The target is a NIPSNAP domain-containing protein from a Chloroflexota bacterium, possibly just one domain of it. The site spans a helical region, with aromatic and methionine side chains among acidic ones, and a neighbouring stretch of beta sheet. The binder is a nanobody, numbered sequentially along its chain.

Target: MAIINRRTFYAKVGQAGPLVAHLREFGKITAQHGMALKQRILTDHQSGRTDRVVWEWEVESMAELDMEALVAGNQAAADAFSKWERTMNGMIEYAEVENWKVE

Starting nanobody: QVQLVESGGGLVQAGGSLRLSCAASGSYVSDNPVGWYRQAPGKQRELVAAILLFFYKEYADSVKGRFTISRDNAKNTVYLQMNSLKPGDTAVYYCNLRISRYRKPYDYWGQGTQVTVSS

The two are predicted to dock like this:
């Protein structure tokens, strides 16, 4: 069963562009540590929704969203993601999280 | 309907340990910021520890090195391991889940569990 985990970020003023770049860095970290997560970043294309950055993960189960389980026993990965997350939190006001079933 | 149920509070001697649990239903602790707050009589509720998204954890300065927040996503449960407890840690401890919807943050709270640390 395919599930889309979608985070819609509301970036702080001037931070949407940097946030997109920073989300790309997450993908590089997952690749560096051999993690196979299907991820994409979406921004507005001519629909007037420029205040948002959308980040999606496509998984087969809710268990595949468990980052703590995915990095178990890999302290280097856990440290890299923790540092990455600290920076991201400074770029956003908040995020809305949804889980969508693919039919 | 989101519900949070804390447990594990009690009376403990200074230097002792307790582990608090917060069982969540109606939403996932893995998807949203989760935390522990505490309130002593006559004081404002204060942050103790939080997990924001994945791994980044925040702690009040007064508990760093002594308290550890964690979660078990399969059980949808948040924990607070409290070591080297001091009388100043005496408070009601509340679990918090913050869900943002419709461009607004909403905080959900449990009923609290009492922790009393005797000297």
């Amino acid at each position: 069963m395919a599930i889309i985990n979608r985070r819609t970020f509301y970036a702080k003023v001037g931070q949407a562009g940097p946030l997109v770049a920073h989300l790309r860095e997450f993908g590089k970290i997952t690749a560096q540590h051999g993690m196979a997560l299907k991820q994409r970043i979406l921004t507005d294309h001519q629909s007037g929704r420029t205040d948002r950055v959308v980040w999606e993960w496509e998984v087969e189960s809710m268990a595949e969203l468990d980052m703590e389980a995915l990095v178990a026993g890999n302290q280097a990965a856990a440290d890299a993601f923790s540092k990455w997350e600290r920076t991201m939190n400074g770029m956003i006001e908040y995020a809305e999280v949804e889980n969508w079933k693919v039919e | 309907q989101v519900q949070l149920v804390e447990s594990g509070g009690g009376l403990v001697q200074a230097g002792g340990s307790l582990r608090l649990s917060c069982a969540a239903s109606g939403s996932y602790v893995s998807d949203n910021p989760v935390g522990w707050y505490r309130q002593a009589p006559g004081k404002q509720r204060e942050l103790v520890a939080a997990i924001l998204l994945f791994f980044y954890k925040e702690y009040a300065d007064s508990v760093k090195g002594r308290f550890t927040i964690s979660r078990d996503n399969a059980k949808n449960t948040v924990y607070l391991q409290m070591n080297s407890l001091k009388p100043g840690d005496t408070a009601v401890y509340y679990c918090n889940l913050r869900i943002s919807r419709y461009r607004k943050p909403y905080d959900y709270w449990g009923q609290g569990t009492q922790v009393t640390v005797s000297s």

At the start, the nanobody's CDR2 lay against the target's helices around Glu85, while CDR1 and CDR3 reached the strands. Each mutant was built on the best design so far, the baseline, and compared with it. All structures and outcomes here come from computation rather than experiment.

## Mutant 1: a proline in CDR2

L53F+F55P+Y102R ranked far worse, with no reliable bound model. The nanobody's Phe55 had rested against the target's Met67, Val71 and Phe81, with a backbone hydrogen bond to Glu85. Proline lacks a backbone NH and may have disrupted that arrangement, though the other edits could share the blame.

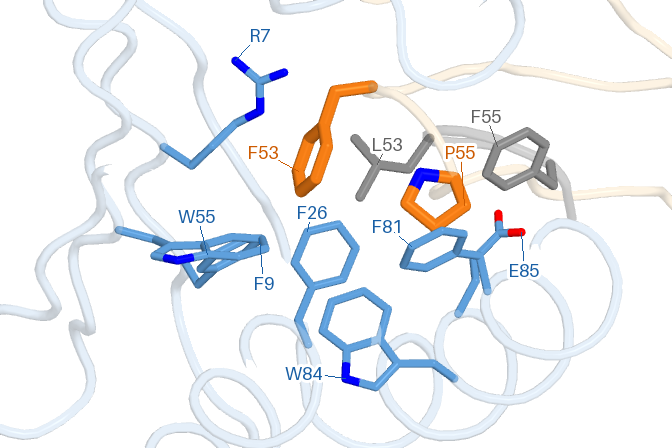
F55P and L53F near the target's Arg7, Phe81 and Glu85, with old side chains gray, new ones orange and target residues blue. In every panel, a dashed line is a polar contact in that particular model; only those that persist from model to model count as bonds in the text.

## Mutant 2: serine and a charge reversal

F54S+Y56F+R103E came out far behind in the prediction and could not be placed convincingly. Serine removed a ring that had nestled among the target's Phe26, Trp55, Trp57 and Met67. In CDR3, an acid replaced the arginine paired with the target's Asp51. Either could have been costly.

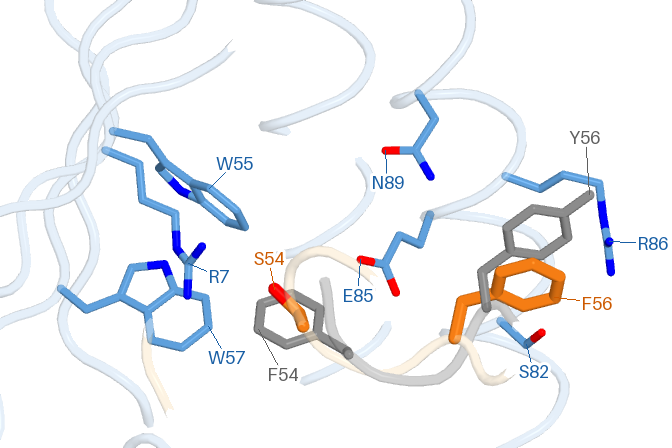
F54S and Y56F beside the target's Trp55, Trp57, Glu85 and Arg86.

## Mutant 3: valine and methionine

L53Y+F54V+R103M was a much poorer predicted binder, again without a trustworthy pose. Valine is hydrophobic but probably too short to fill the space of the nanobody's Phe54. The bulkier residue at 53 and the lost charge at 103 cannot be ruled out.

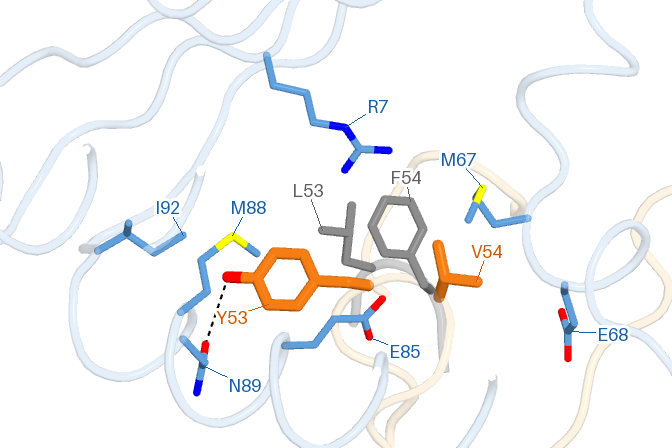
F54V and L53Y near the target's Arg7, Met67, Glu85 and Met88.

## Mutant 4: tyrosine in CDR1

D31Y+L52T+Y56K ranked worse. Tyr31 kept a hydrogen bond to the target's Asn99 and reached Met62, while Thr52 bonded to the target's Glu85. However, Lys56 lost tyrosine's contact with the target's Arg86, and Phe54 parted from the target's Phe26. The new contacts apparently did not compensate.

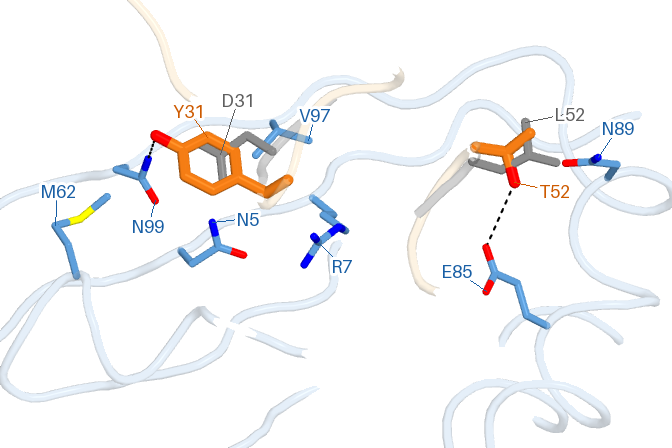
D31Y and L52T with the target's Met62, Glu85, Val97 and Asn99.

## Mutant 5: an edit in each loop

S30I+L52Y+S100A came out ahead in the prediction and became the baseline. Ser30 had only grazed the target's Arg7, whereas isoleucine settled against Leu65 and Asp66. Ala100 touched the target's Glu96 as well as Tyr94, and Tyr52 stayed peripheral. Added nonpolar contact is a plausible explanation, but no edit was tested alone.

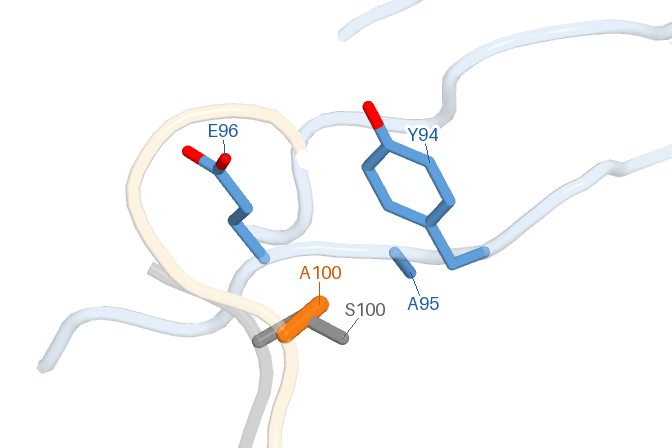
S100A beside the target's Tyr94, Ala95 and Glu96.

## Mutant 6: position 105

P105R ranked about level, so the baseline stood. Arginine leaned on the target's Tyr94 just as proline had, and its charge found no new partner.

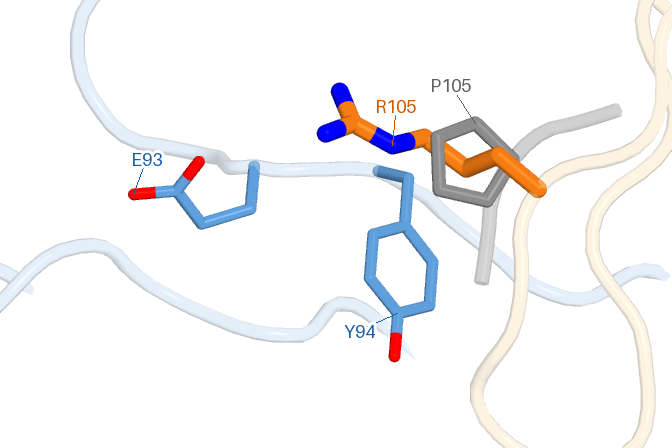
P105R next to the target's Glu93 and Tyr94.

## Mutant 7: a proline in CDR1

D31P+Y56T+Y102F fell far behind in the prediction. Asp31 had hydrogen-bonded to the target's Asn5, Asn99 and Arg7, and proline kept none of those bonds. Thr56 added a bond to the target's Glu85, and Phe102 kept its backbone bond to Glu96. Meanwhile, Phe54 lost touch with the target's Phe26 and Met67, suggesting a poorer fit beyond CDR1.

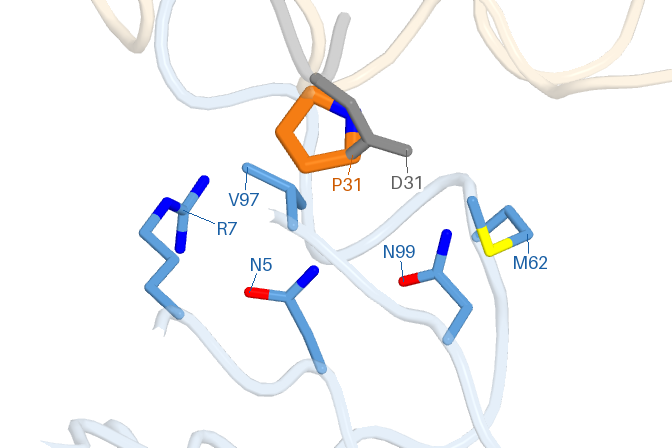
D31P near the target's Asn5, Arg7, Val97 and Asn99.

## Mutant 8: glycines in CDR3

Y56D+Y102G+R103G ranked about the same and was not kept. Gly103 gave up arginine's salt bridge to the target's Asp51, but also its proximity to the like-charged Arg52. Both glycines retained backbone bonds to the target's Glu96, and Asp56 bonded to Asn89. This part of CDR3 seemed to rely largely on its main chain.

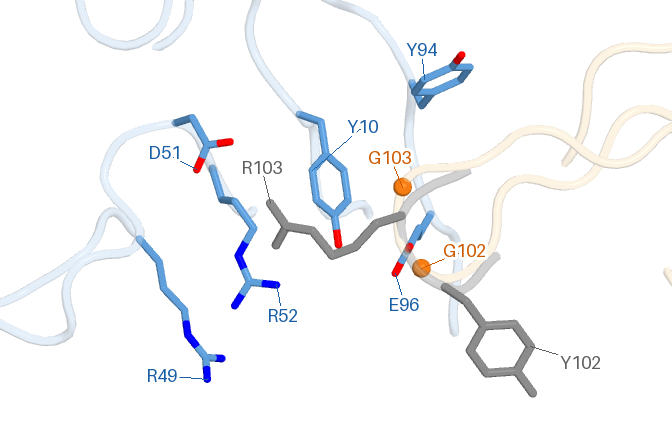
R103G and Y102G with the target's Tyr10, Asp51, Arg52 and Glu96.

## Mutant 9: arginine in CDR2

Y52T+F55R+A100S was a poorer predicted binder. Arg55 stayed against the target's Glu68 but lost phenylalanine's contacts with Met67, Val71 and Phe81, a greasy patch probably ill suited to a charge. Thr52 again bonded to the target's Glu85, and Phe54 again left the target's Phe26. Ser100 kept alanine's contacts.

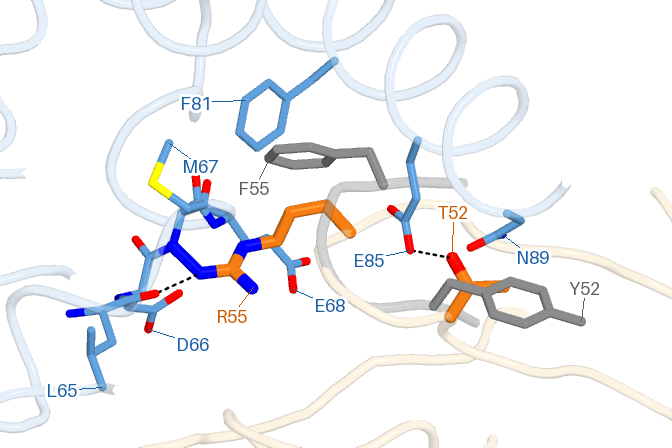
F55R and Y52T near the target's Met67, Glu68, Phe81 and Glu85.

## Mutant 10: positions 52, 56 and 102

Y52P+Y56D+Y102G left the ranking essentially unchanged, and the baseline stayed. Asp56 formed a salt bridge with the target's Arg86, Pro52 remained peripheral, and Gly102 kept its backbone bond to the target's Glu96. None of these tyrosine rings appeared essential.

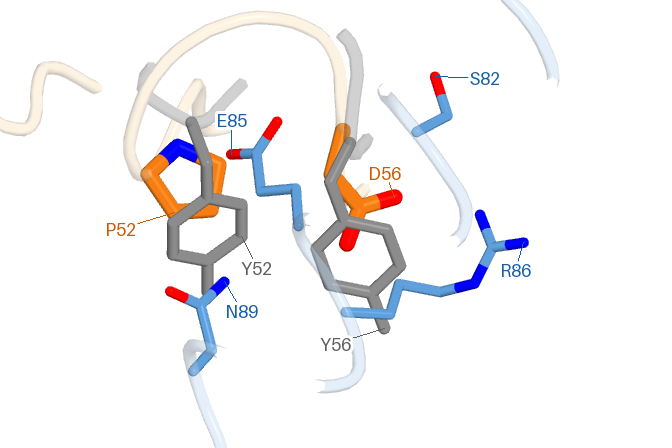
Y56D and Y52P beside the target's Glu85, Arg86 and Asn89.

## Mutant 11: position 28

Y28R ranked far better and became the new baseline. Tyr28 had no stable contact in the previous baseline, while arginine lay against the target's Met62. Over in CDR2, Phe54 and Phe55 gained backbone hydrogen bonds to the target's Ser82. Arginine formed no salt bridge, so it may have helped by seating the loops better.

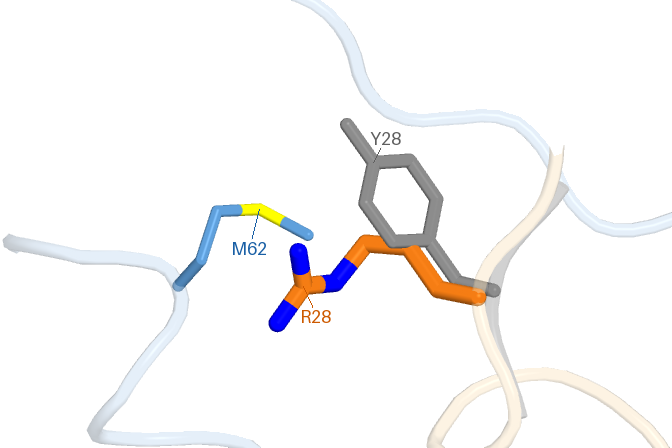
Y28R next to the target's Met62.

## Mutant 12: isoleucine in CDR1

D31I+R101N+Y102R was a far poorer predicted binder. Ile31 touched the target's Asn99 but lost the hydrogen bonds to it and to Arg7. Phe54 also lost the target's Phe26 and its bond to Ser82. Positions 101 and 102 only brushed the target before and after, making Asp31's removal the clearer suspect.

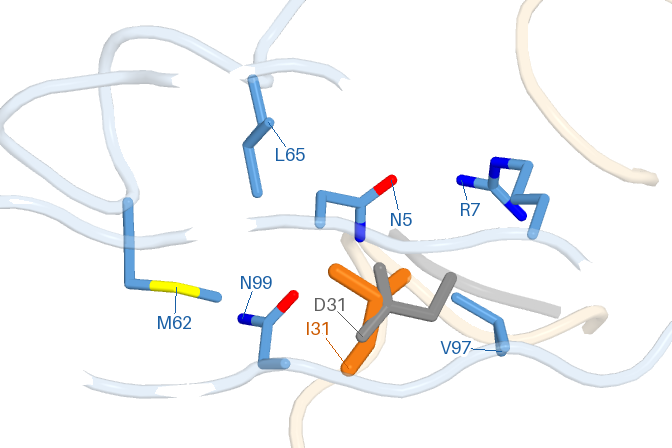
D31I with the target's Arg7, Val97 and Asn99.

## Mutant 13: asparagines in CDR2

Y52N+F55N+R103K ranked far worse and yielded no dependable complex. Lysine preserved the charge at 103, but the asparagines removed rings that had touched the target's Glu85 and its Met67, Val71 and Phe81 patch. Losing that nonpolar cover was a possible cause.

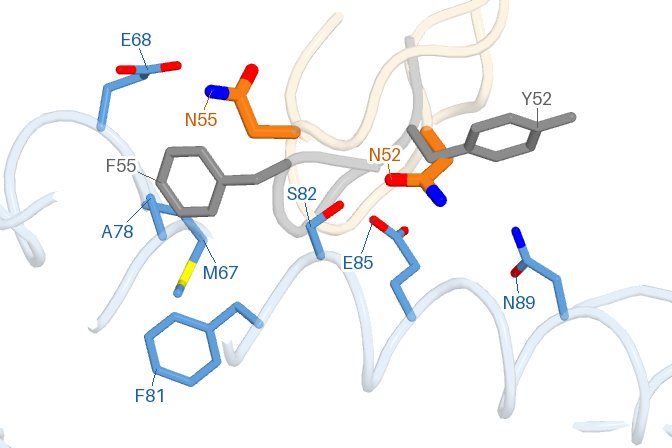
F55N and Y52N, laid onto the baseline's pose, near the target's Met67, Phe81 and Glu85.

## Mutant 14: moving charges in CDR3

I99L+Y102D+P105R came out ahead in the prediction, and all three edits were carried forward. Asp102 restored a backbone bond to the target's Glu96. Arg105 lay against the target's Tyr94 and now bonded to the backbone of Glu93, while Leu99 made no lasting contact. P105R alone had been neutral earlier, so any benefit from it probably depended on context.

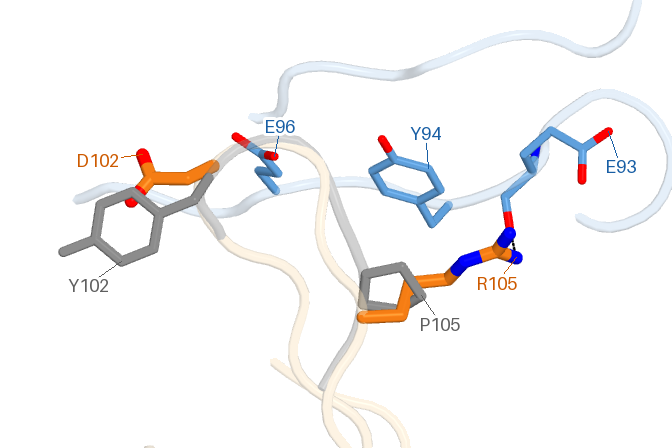
P105R and Y102D along the target's Glu93, Tyr94 and Glu96.

## Mutant 15: reshaping CDR2

L53I+F55T+Y56F finished about even in the prediction and was not adopted. Thr55 lost the target's Met67 and Val71 but still touched Phe81, and it hydrogen-bonded to the backbone of Ala78 and Ser82. Ile53 and Phe56 added contacts with the target's Arg7 and Ser82, respectively. Such gains may have offset the missing ring.

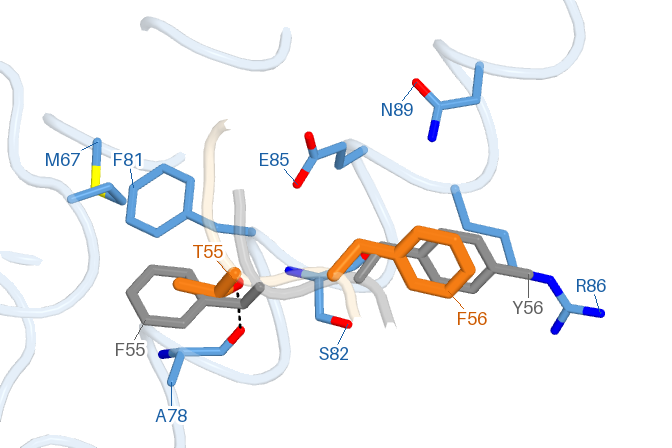
F55T and Y56F beside the target's Ala78, Phe81, Ser82 and Arg86.

## Mutant 16: swapping out arginines

R28G+L53Q+R103Y ranked worse. Gly28 lost the target's Met62, and nearby Ile30 and Asp31 lost their links to the target's Leu65 and Asn99. Gln53 gained a bond to the target's Arg7, while Tyr103 gave up the Asp51 salt bridge. Since an earlier mutant had tolerated glycine at 103, a loosened CDR1 was the likelier cause.

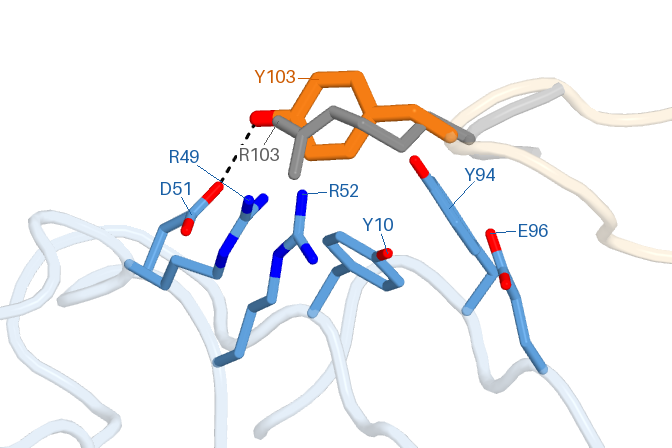
R103Y near the target's Tyr10, Asp51, Arg52 and Glu96.

## Mutant 17: leucine at 54

Y52P+F54L+A100S came out behind in the prediction. Leu54 still touched the target's Trp55 and Met67 but missed Phe26, Trp57 and Trp84, suggesting it underfilled the pocket. Pro52 drew back from the target's Glu85 and Asn89, while Ser100 kept its contact with Tyr94.

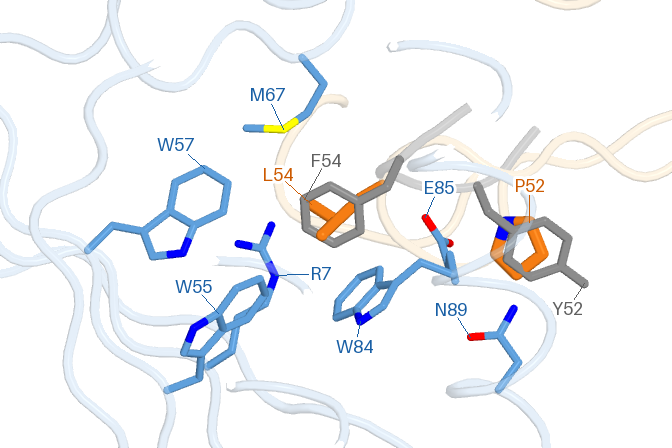
F54L and Y52P with the target's Trp55, Trp57, Trp84 and Glu85.

## Mutant 18: phenylalanine, threonine and serine

Y52F+D102T+K104S was a poorer predicted binder. Phe52 kept tyrosine's contacts, but Thr102 and Ser104 had no steady hold on the target. Between them, Arg103 lost the target's Tyr10 and Asp51. The backbone bond from 102 to the target's Glu96 also disappeared, hinting that CDR3 had shifted.

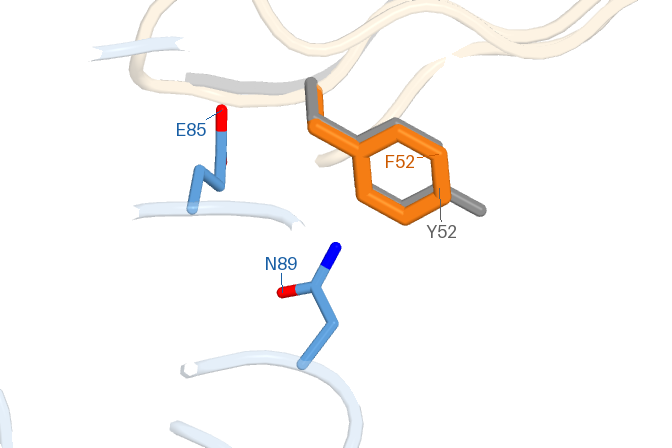
Y52F beside the target's Glu85 and Asn89.

## Mutant 19: position 28 revisited

R28Y ranked worse. Tyrosine only skimmed the target's Met62, and in CDR2, Phe54 lost its bond to the target's Ser82 while Tyr52 lost Glu85 and Asn89. This reversal supported the idea that Arg28 influenced the fit beyond its own loop.

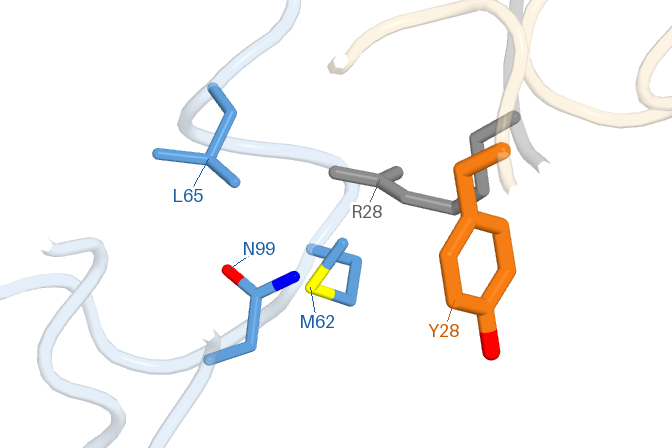
R28Y near the target's Met62, Leu65 and Asn99.

## What this target wants

The best design was mutant 14, carrying Y28R+S30I+L52Y+I99L+S100A+Y102D+P105R. It ranked far better than the start, with a confidently modelled interface.

Final nanobody: QVQLVESGGGLVQAGGSLRLSCAASGSRVIDNPVGWYRQAPGKQRELVAAIYLFFYKEYADSVKGRFTISRDNAKNTVYLQMNSLKPGDTAVYYCNLRLARDRKRYDYWGQGTQVTVSS

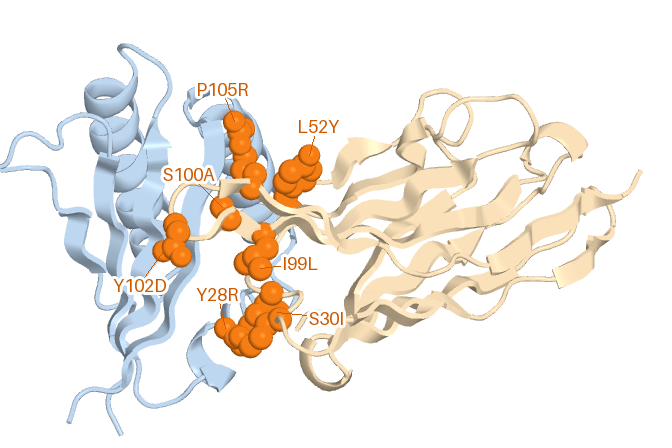
The final complex, with the target pale blue, the nanobody pale orange and side chains changed from the start as orange spheres.

The predictions favor a CDR2 anchored by Phe54 in the target's pocket of Phe26, Trp55, Trp57 and Met67, with the backbone of residues 53 to 56 bonding to the target's Glu85. Phenylalanine suited position 55, although threonine was tolerated alongside other edits. Positions 52 and 56 accepted some quite different side chains.

In CDR1, they favor Arg28 against the target's Met62, the only gain traced to a single edit. Asp31 supplied hydrogen bonding at the target's Asn99, and nonpolar Ile30 fitted beside Leu65. For CDR3, they favor backbone bonds along the target's Glu93 to Glu96, with Ala100, Asp102 and Arg105 as the best combination tried.

The predictions argue against shrinking Phe54, replacing Asp31 or Arg28, and putting proline, arginine or asparagine at 55. Every mutant that did so ranked worse, though most carried other edits too.